Biochemist: This antibody Fv covers a surface made mostly of loops, bordered by helix and strand, on bacteriophage lambda head decoration protein D.

The target is: MSELSKSLGTMEYDGLIADINPKLVVSGGTLRKLGAAGTIKRGTILAKSGGTAGDNKLVALGTAASGDTETLTAYAILCDDVEVGTTDDVTVPVYLAGCFNLNKCVTINDHTITEAEKDALRNGGIFFKAAAPAL

The starting antibody is: VH: EVQLVQSGAEVKKPGSSVKVSCKASGGIFGEYQYSWVRQAPGQGLEWMGVIIPSADITNYAQKFQGRVTITADESTSTAYMELSSLRSEDTAVYYCARRPLIETENTDIYWGQGTLVTVSS VL: NFMLTQPHSVSESPGKTVTISCTRSSGSIGGSNVQWYQQRPGSAPTTVIYENTKRNSGVPDRFSGSIDSSSNSASLTISGLKTEDEADYYCQSSEPFSGARVFGGGTKLTVL

Backbone model:
Amino acid sequence: MSELSKSLGTMEYDGLIADINPKLVVSGGTLRKLGAAGTIKRGTILAKSGGTAGDNKLVALGTAASGDTETLTAYAILCDDVEVGTTDDVTVPVYLAGCFNLNKCVTINDHTITEAEKDALRNGGIFFKAAAPAL
Amino acid sequence: EVQLVQSGAEVKKPGSSVKVSCKASGGIFGEYQYSWVRQAPGQGLEWMGVIIPSADITNYAQKFQGRVTITADESTSTAYMELSSLRSEDTAVYYCARRPLIETENTDIYWGQGTLVTVSS
Amino acid sequence: NFMLTQPHSVSESPGKTVTISCTRSSGSIGGSNVQWYQQRPGSAPTTVIYENTKRNSGVPDRFSGSIDSSSNSASLTISGLKTEDEADYYCQSSEPFSGARVFGGGTKLTVL
């Protein structure tokens, strides 16, 4: 009883988590170091680097791929604000599965989240609750 | 149809403040970010700041830090820009622009009609 | 902070192709999305290109955007130039994490 209450209470503060089902899955992920130090905000959608130039690390969605041979695939959602410098990658908790409010998620570089990116997240277990229409 | 309708022209004295509104229609207000951009007479476009209402994020150009406040009211689908301590060089047309956070039916970037603010003594 | 440098003006004849450049002074041009805006005299800007290469609805496919990493620049290319394309054109980019947005100085396109 009380353990569930704490979890739901945390979820209610910022509205990122939209539903208790499907259950949250949290794992570790490695955020790639940046070209200039910055803070990556909780709720940032993270892409995983693949392809022949890929390094299997996570970057904020909206990061440009390195040339034609890096593939960035929407993969996870950042659990907490993280400061990332220029010298070291950072291992951080990320959501791999759950139900989230898409309008509470964050990207960088004026990136608009695409249907393909939503599909990639859904294939990994990240679902989005539909937003209500504006009145 | 998507529209960004801004409040009317204003004439202000130096040292006062102005608050410009931008009422959005079409789409879900929280699925967008709203930027404010100004254009002095005969000049180019100058970014002032942005609000992402759903994430409670604002960001201001360094030039306007401390003088500009950008807010939003989701219940009225309206973004606001307030500029304080007005000077003659703040005379400009002020635009709002809407950019989608997510790919939807309305993925286009739209601009308001502009609001002329004249600062004169 | 960075600057985006555009030529002050370009001109070309109807039916021809024009390219407007947008060079970034620091940081990679490809590290942030580039938008292009059109502004006719006395009018609000309208969006032509977003996210480097994507056209807004209703923008003819003769407008295209591109990125060149080697020159650290973006380009707007208008083929089949029409007299109605005569306008000011602005590029815009950003700092990835601080979120600061920067406009180029603008380019006046004249169609002779």

Structural biologist: The structures and binding outcomes are all computational estimates, not measurements. Numbering is sequential along each chain. HC and LC mark the antibody's heavy and light chains, and unprefixed residues are the target's.

Biochemist: LC F97V + LC R101Q replaces a ring lying against L34, I40, A60 and I108, and a salt bridge to D110. How does this mutant compare with the start?

Structural biologist: It is predicted to bind worse, with no reliable pose. Reduced hydrophobic contact and the lost charge could both contribute.

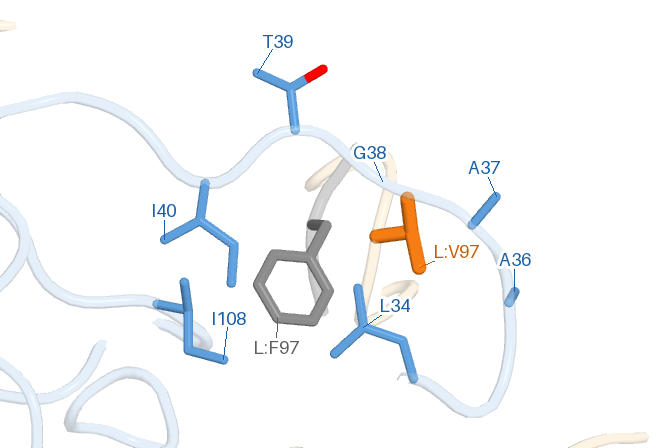
LC F97V on the earlier pose near L34, I40 and I108, with the old side chain gray, the new orange and target residues blue. Dashes in these pictures mark polar contacts in a single prediction; the text goes by what most predictions agree on, which may be fewer bonds.

Biochemist: HC E31I + LC F97Q changes a glutamate grazing A131 and that same ring. Should affinity increase?

Structural biologist: No, a decrease is expected, and the pose is uncertain. Polar glutamine probably suits the hydrophobic patch poorly, though neither substitution is isolated.

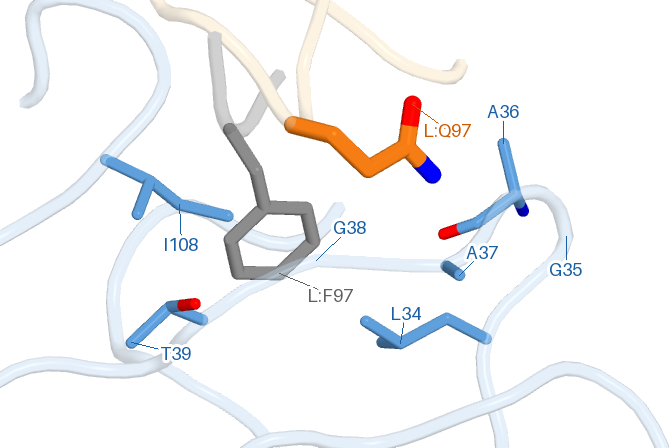
LC F97Q on the earlier pose, near L34 and I108.

Biochemist: LC G99Y replaces a glycine with no persistent contact. Is binding unchanged?

Structural biologist: No, predicted binding goes up, making this the current lead. Tyrosine brushes K41, V106 and T107, perhaps filling space at the interface's edge.

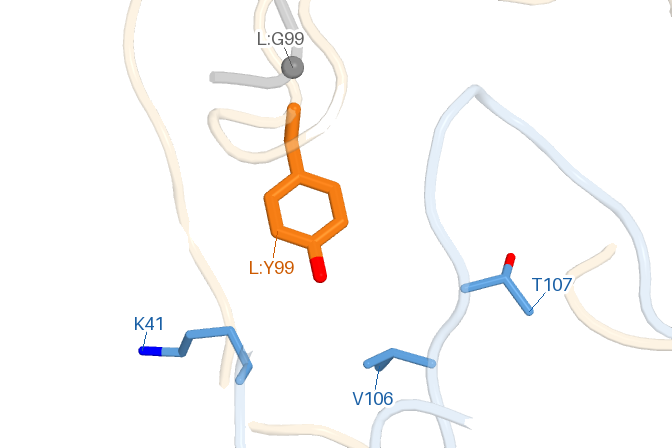
LC G99Y beside K41, V106 and T107.

Biochemist: HC R99F + LC Y99V replaces that tyrosine and an arginine that rests on D110 and hydrogen-bonds to its backbone. Does binding strengthen?

Structural biologist: No, modelled binding gets much weaker, with no dependable pose. Phenylalanine cannot donate that bond, and valine may surrender the tyrosine's benefit.

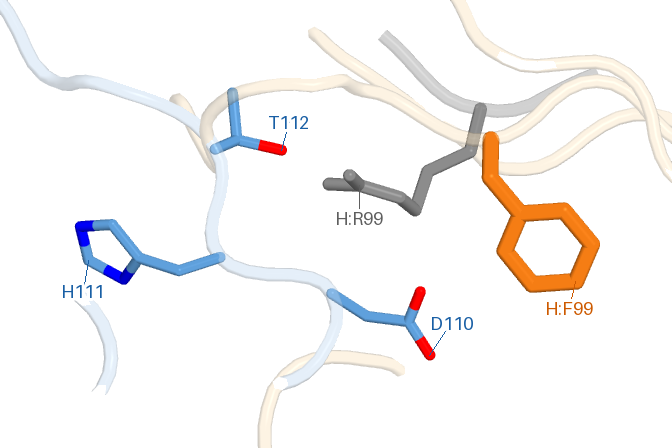
HC R99F on the earlier pose, near D110, H111 and T112.

Biochemist: HC I57Y + HC I102L changes one isoleucine skimming V106 and another against L102 and N103. Does this mutant hold on as well?

Structural biologist: No, it is predicted to hold far less well. Either new shape might fit poorly, but no trustworthy pose shows which.

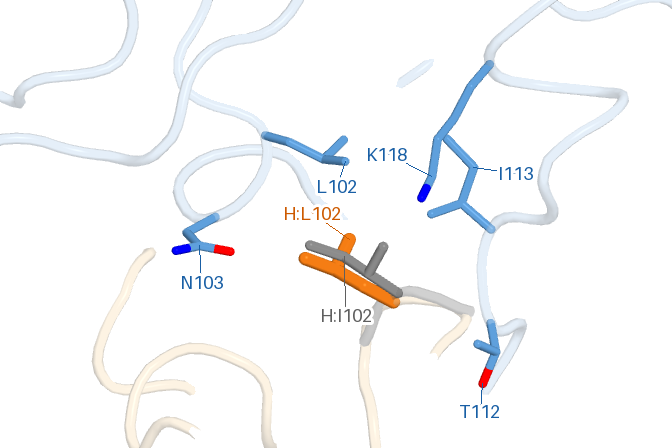
HC I102L near L102, N103 and I113.

Biochemist: LC P96H replaces a proline lightly touching I108 and N109. How does it compare with the current lead?

Structural biologist: Computed binding is far worse, and placement is uncertain. Those slight contacts don't explain it; proline may support the loop's shape.

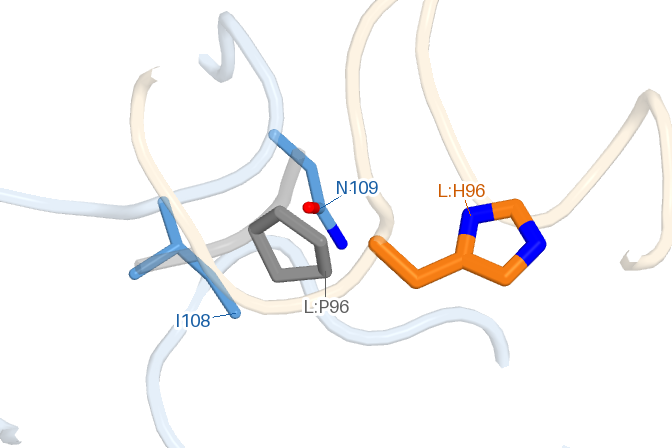
LC P96H beside I108 and N109.

Biochemist: HC I102L + LC N33Y changes the isoleucine against L102 and N103, and an asparagine hydrogen-bonded to N109's backbone. Is higher affinity expected?

Structural biologist: No, lower affinity is expected, without a convincing pose. Tyrosine may crowd N109, or leucine may fit badly.

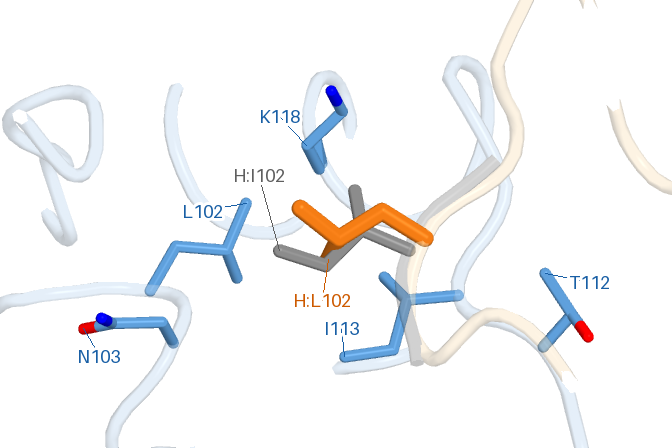
HC I102L near L102, N103 and K118.

Biochemist: HC G30Y + HC P100Y + LC F97Y replaces a glycine grazing N103, a proline contacting T112 through packing and a backbone hydrogen bond, and the ring on the hydrophobic patch. Does binding stay unchanged?

Structural biologist: No, predicted binding falls. HC Y30 reaches K104, but HC Y100 leaves T112, LC Y97 loses I40 and A60, and HC Q33 and HC S54 lose hydrogen bonds. The added bulk may shift the interface.

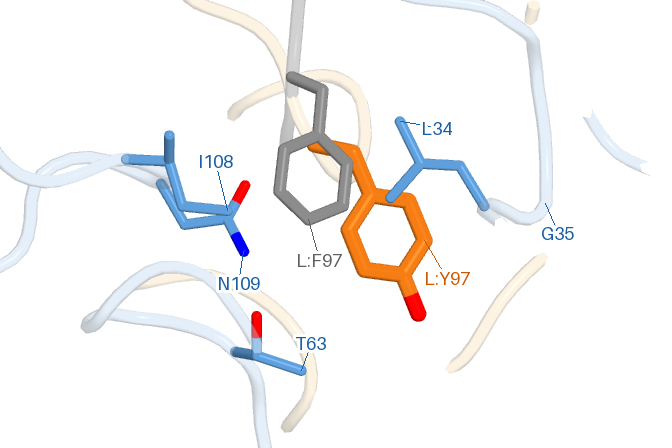
LC F97Y near L34 and I108, with the old binder laid onto the new pose.

Biochemist: In HC E31R + HC I102V + HC T104D, only the isoleucine has steady contacts beforehand, with L102 and N103. Does this strengthen binding?

Structural biologist: Yes, modelled binding strengthens, and this becomes the current lead. HC R31 meets A131, HC V102 nestles against L102, I113 and K118, and HC D104 makes no lasting contact. The LC gains hydrogen bonds to D110 and T107. Compact valine may improve the seating, but the credit can't be assigned.

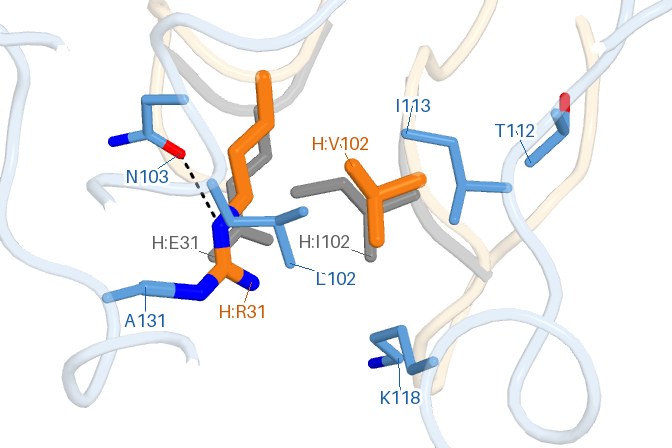
HC I102V + HC E31R with L102, I113, K118 and A131.

Biochemist: With HC V102L alone replacing that valine, does the antibody hold on as well?

Structural biologist: No, its predicted hold is weaker. Leucine keeps L102 and I113 but loses K118, and HC P100 stops packing against T112. This site seems to prefer a compact, beta-branched side chain.

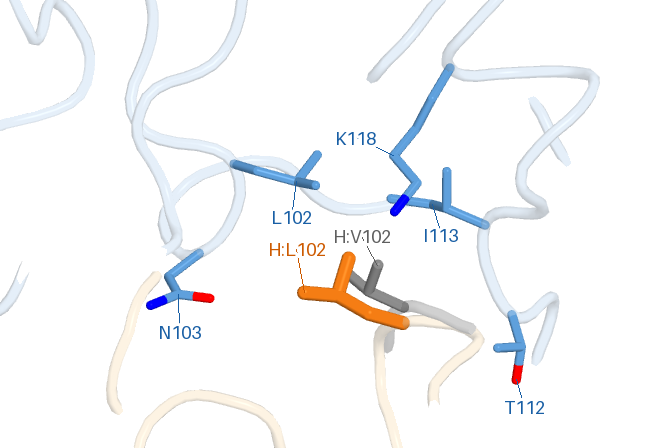
HC V102L near L102, I113 and K118.

Biochemist: LC E51I replaces a glutamate hydrogen-bonded to T112's backbone and side chain. How does it compare?

Structural biologist: It is predicted to bind worse. Isoleucine only grazes D110 and T112, while LC N33 and LC Q35 lose their bonds to D110. The carboxylate probably anchors this polar network.

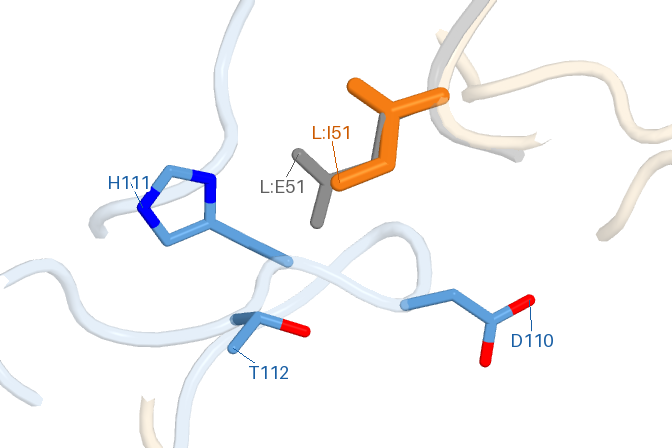
LC E51I beside D110, H111 and T112.

Biochemist: HC G30N + HC P100N + LC Q92F changes the glycine near N103, the proline on T112 and a glutamine hydrogen-bonded to D110. Should affinity rise?

Structural biologist: No, a large decrease is expected. HC N30 merely skims N103, and HC N100 keeps the backbone bond without the packing. LC F92 cannot hydrogen-bond to D110, which also loses LC N33 and LC Q35 as partners. Stranding that aspartate is plausibly costly.

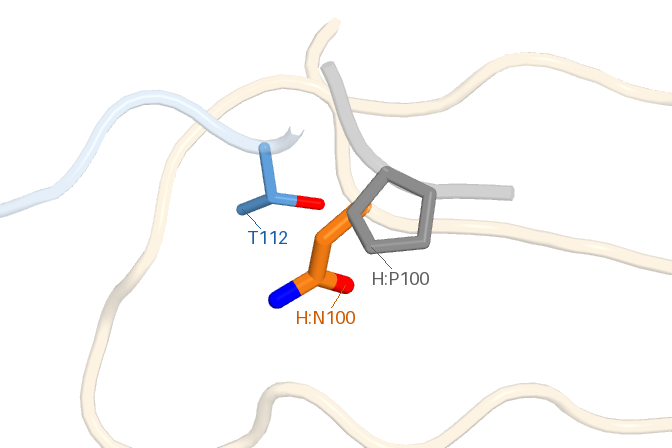
HC P100N beside T112.

Biochemist: HC Q33K + HC P100N + LC S94Y replaces another glutamine bonded to D110, that proline, and a serine brushing N109 and D110. Is binding unchanged?

Structural biologist: No, computed binding drops sharply, leaving no credible pose. Crowding around D110 is one possibility, but any of these substitutions could contribute.

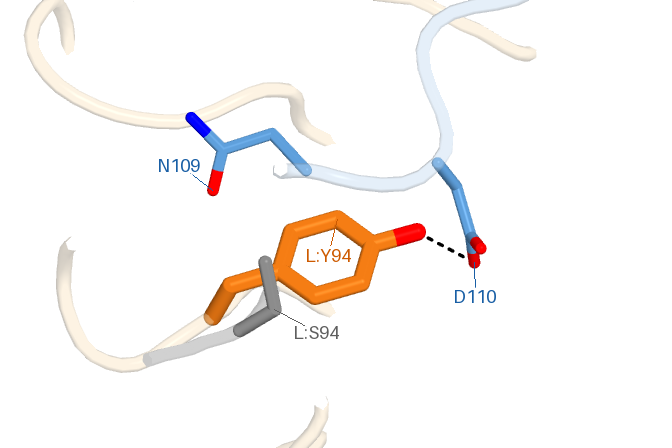
LC S94Y beside N109 and D110.

Biochemist: HC A55K replaces an alanine just touching V106. Does it strengthen binding?

Structural biologist: No, predicted binding is much weaker, and the pose is unresolved. Lysine may be too long here, or repelled by nearby K104.

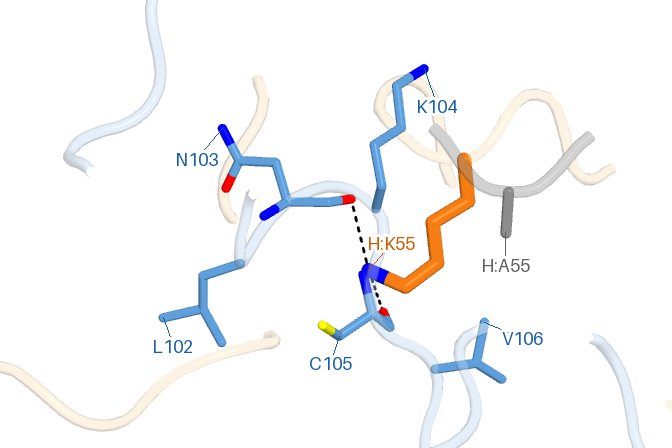
HC A55K near K104 and V106.

Biochemist: LC S32Y + LC P96H changes a serine hydrogen-bonded to N109 and a proline now resting against it. Does this mutant hold on as well?

Structural biologist: Yes, even better in the predictions, so it becomes the current lead. LC H96 lies against I108 and N109, while LC Y32 only brushes N109. LC N33 gains contact with N109, although several LC bonds to D110 disappear. Since histidine alone fares badly in an earlier lead, its effect apparently depends on LC Y32 or the intervening HC substitutions.

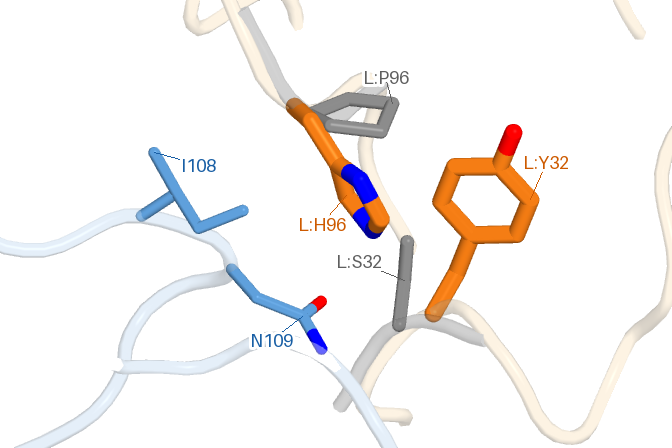
LC S32Y + LC P96H beside I108 and N109.

Biochemist: HC P100M + HC D108N replaces the proline on T112 and an aspartate without steady contact. How does it compare with the current lead?

Structural biologist: It is predicted to bind better and is kept. Both new residues only graze T112, which explains little. Elsewhere, HC E74 gains a salt bridge to K104 and the HC A55 backbone bonds to K41, while HC Q33 releases D110 and HC S54 leaves N103. The HC may settle differently.

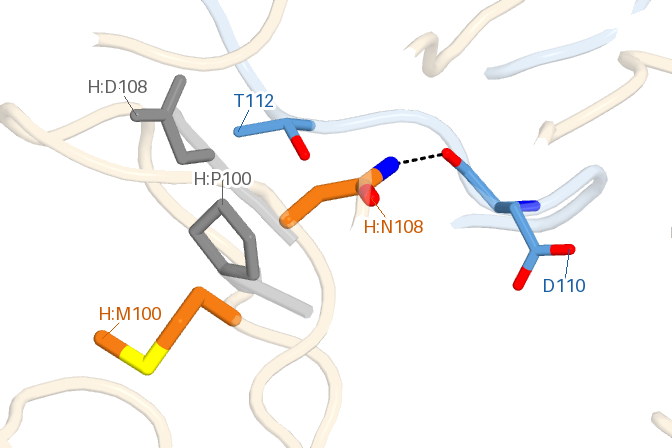
HC P100M + HC D108N near D110 and T112.

Biochemist: Which design is best overall?

Structural biologist: That mutant, predicted to bind far better than the start, with a confidently modelled interface. It carries HC E31R + HC P100M + HC I102V + HC T104D + HC D108N + LC S32Y + LC P96H + LC G99Y.

Its sequence is: VH: EVQLVQSGAEVKKPGSSVKVSCKASGGIFGRYQYSWVRQAPGQGLEWMGVIIPSADITNYAQKFQGRVTITADESTSTAYMELSSLRSEDTAVYYCARRMLVEDENTNIYWGQGTLVTVSS VL: NFMLTQPHSVSESPGKTVTISCTRSSGSIGGYNVQWYQQRPGSAPTTVIYENTKRNSGVPDRFSGSIDSSSNSASLTISGLKTEDEADYYCQSSEHFSYARVFGGGTKLTVL

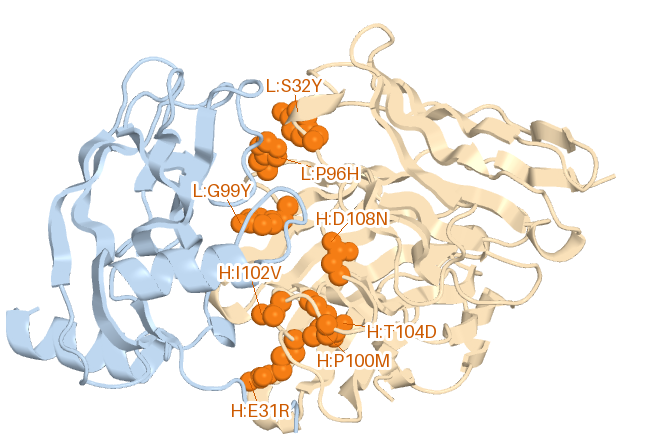
The final complex, with the target pale blue, the binder pale orange and side chains differing from the start as orange spheres.

Biochemist: What does this target want from a binder?

Structural biologist: The predictions favor polar partners along the loop from N109 to T112. Arginines HC R99 and LC R101 pair with D110, supported by hydrogen bonds from LC Q35, LC Q92 and LC S94. LC N33 engages N109, and acidic LC E51 holds H111 and T112.

Around that loop, they favor fitted hydrophobic groups: LC F97 on L34, I40, A60 and I108, aromatic LC Y99 beside T107 and I108, HC L101 against I113 with their backbones paired, and compact HC V102 on L102.

They disfavor lysine at HC 55, leucine at HC 102 and isoleucine at LC 51. Combined substitutions also caution against replacing LC F97 or crowding D110 with rings, while histidine at LC 96 is favored only alongside other changes.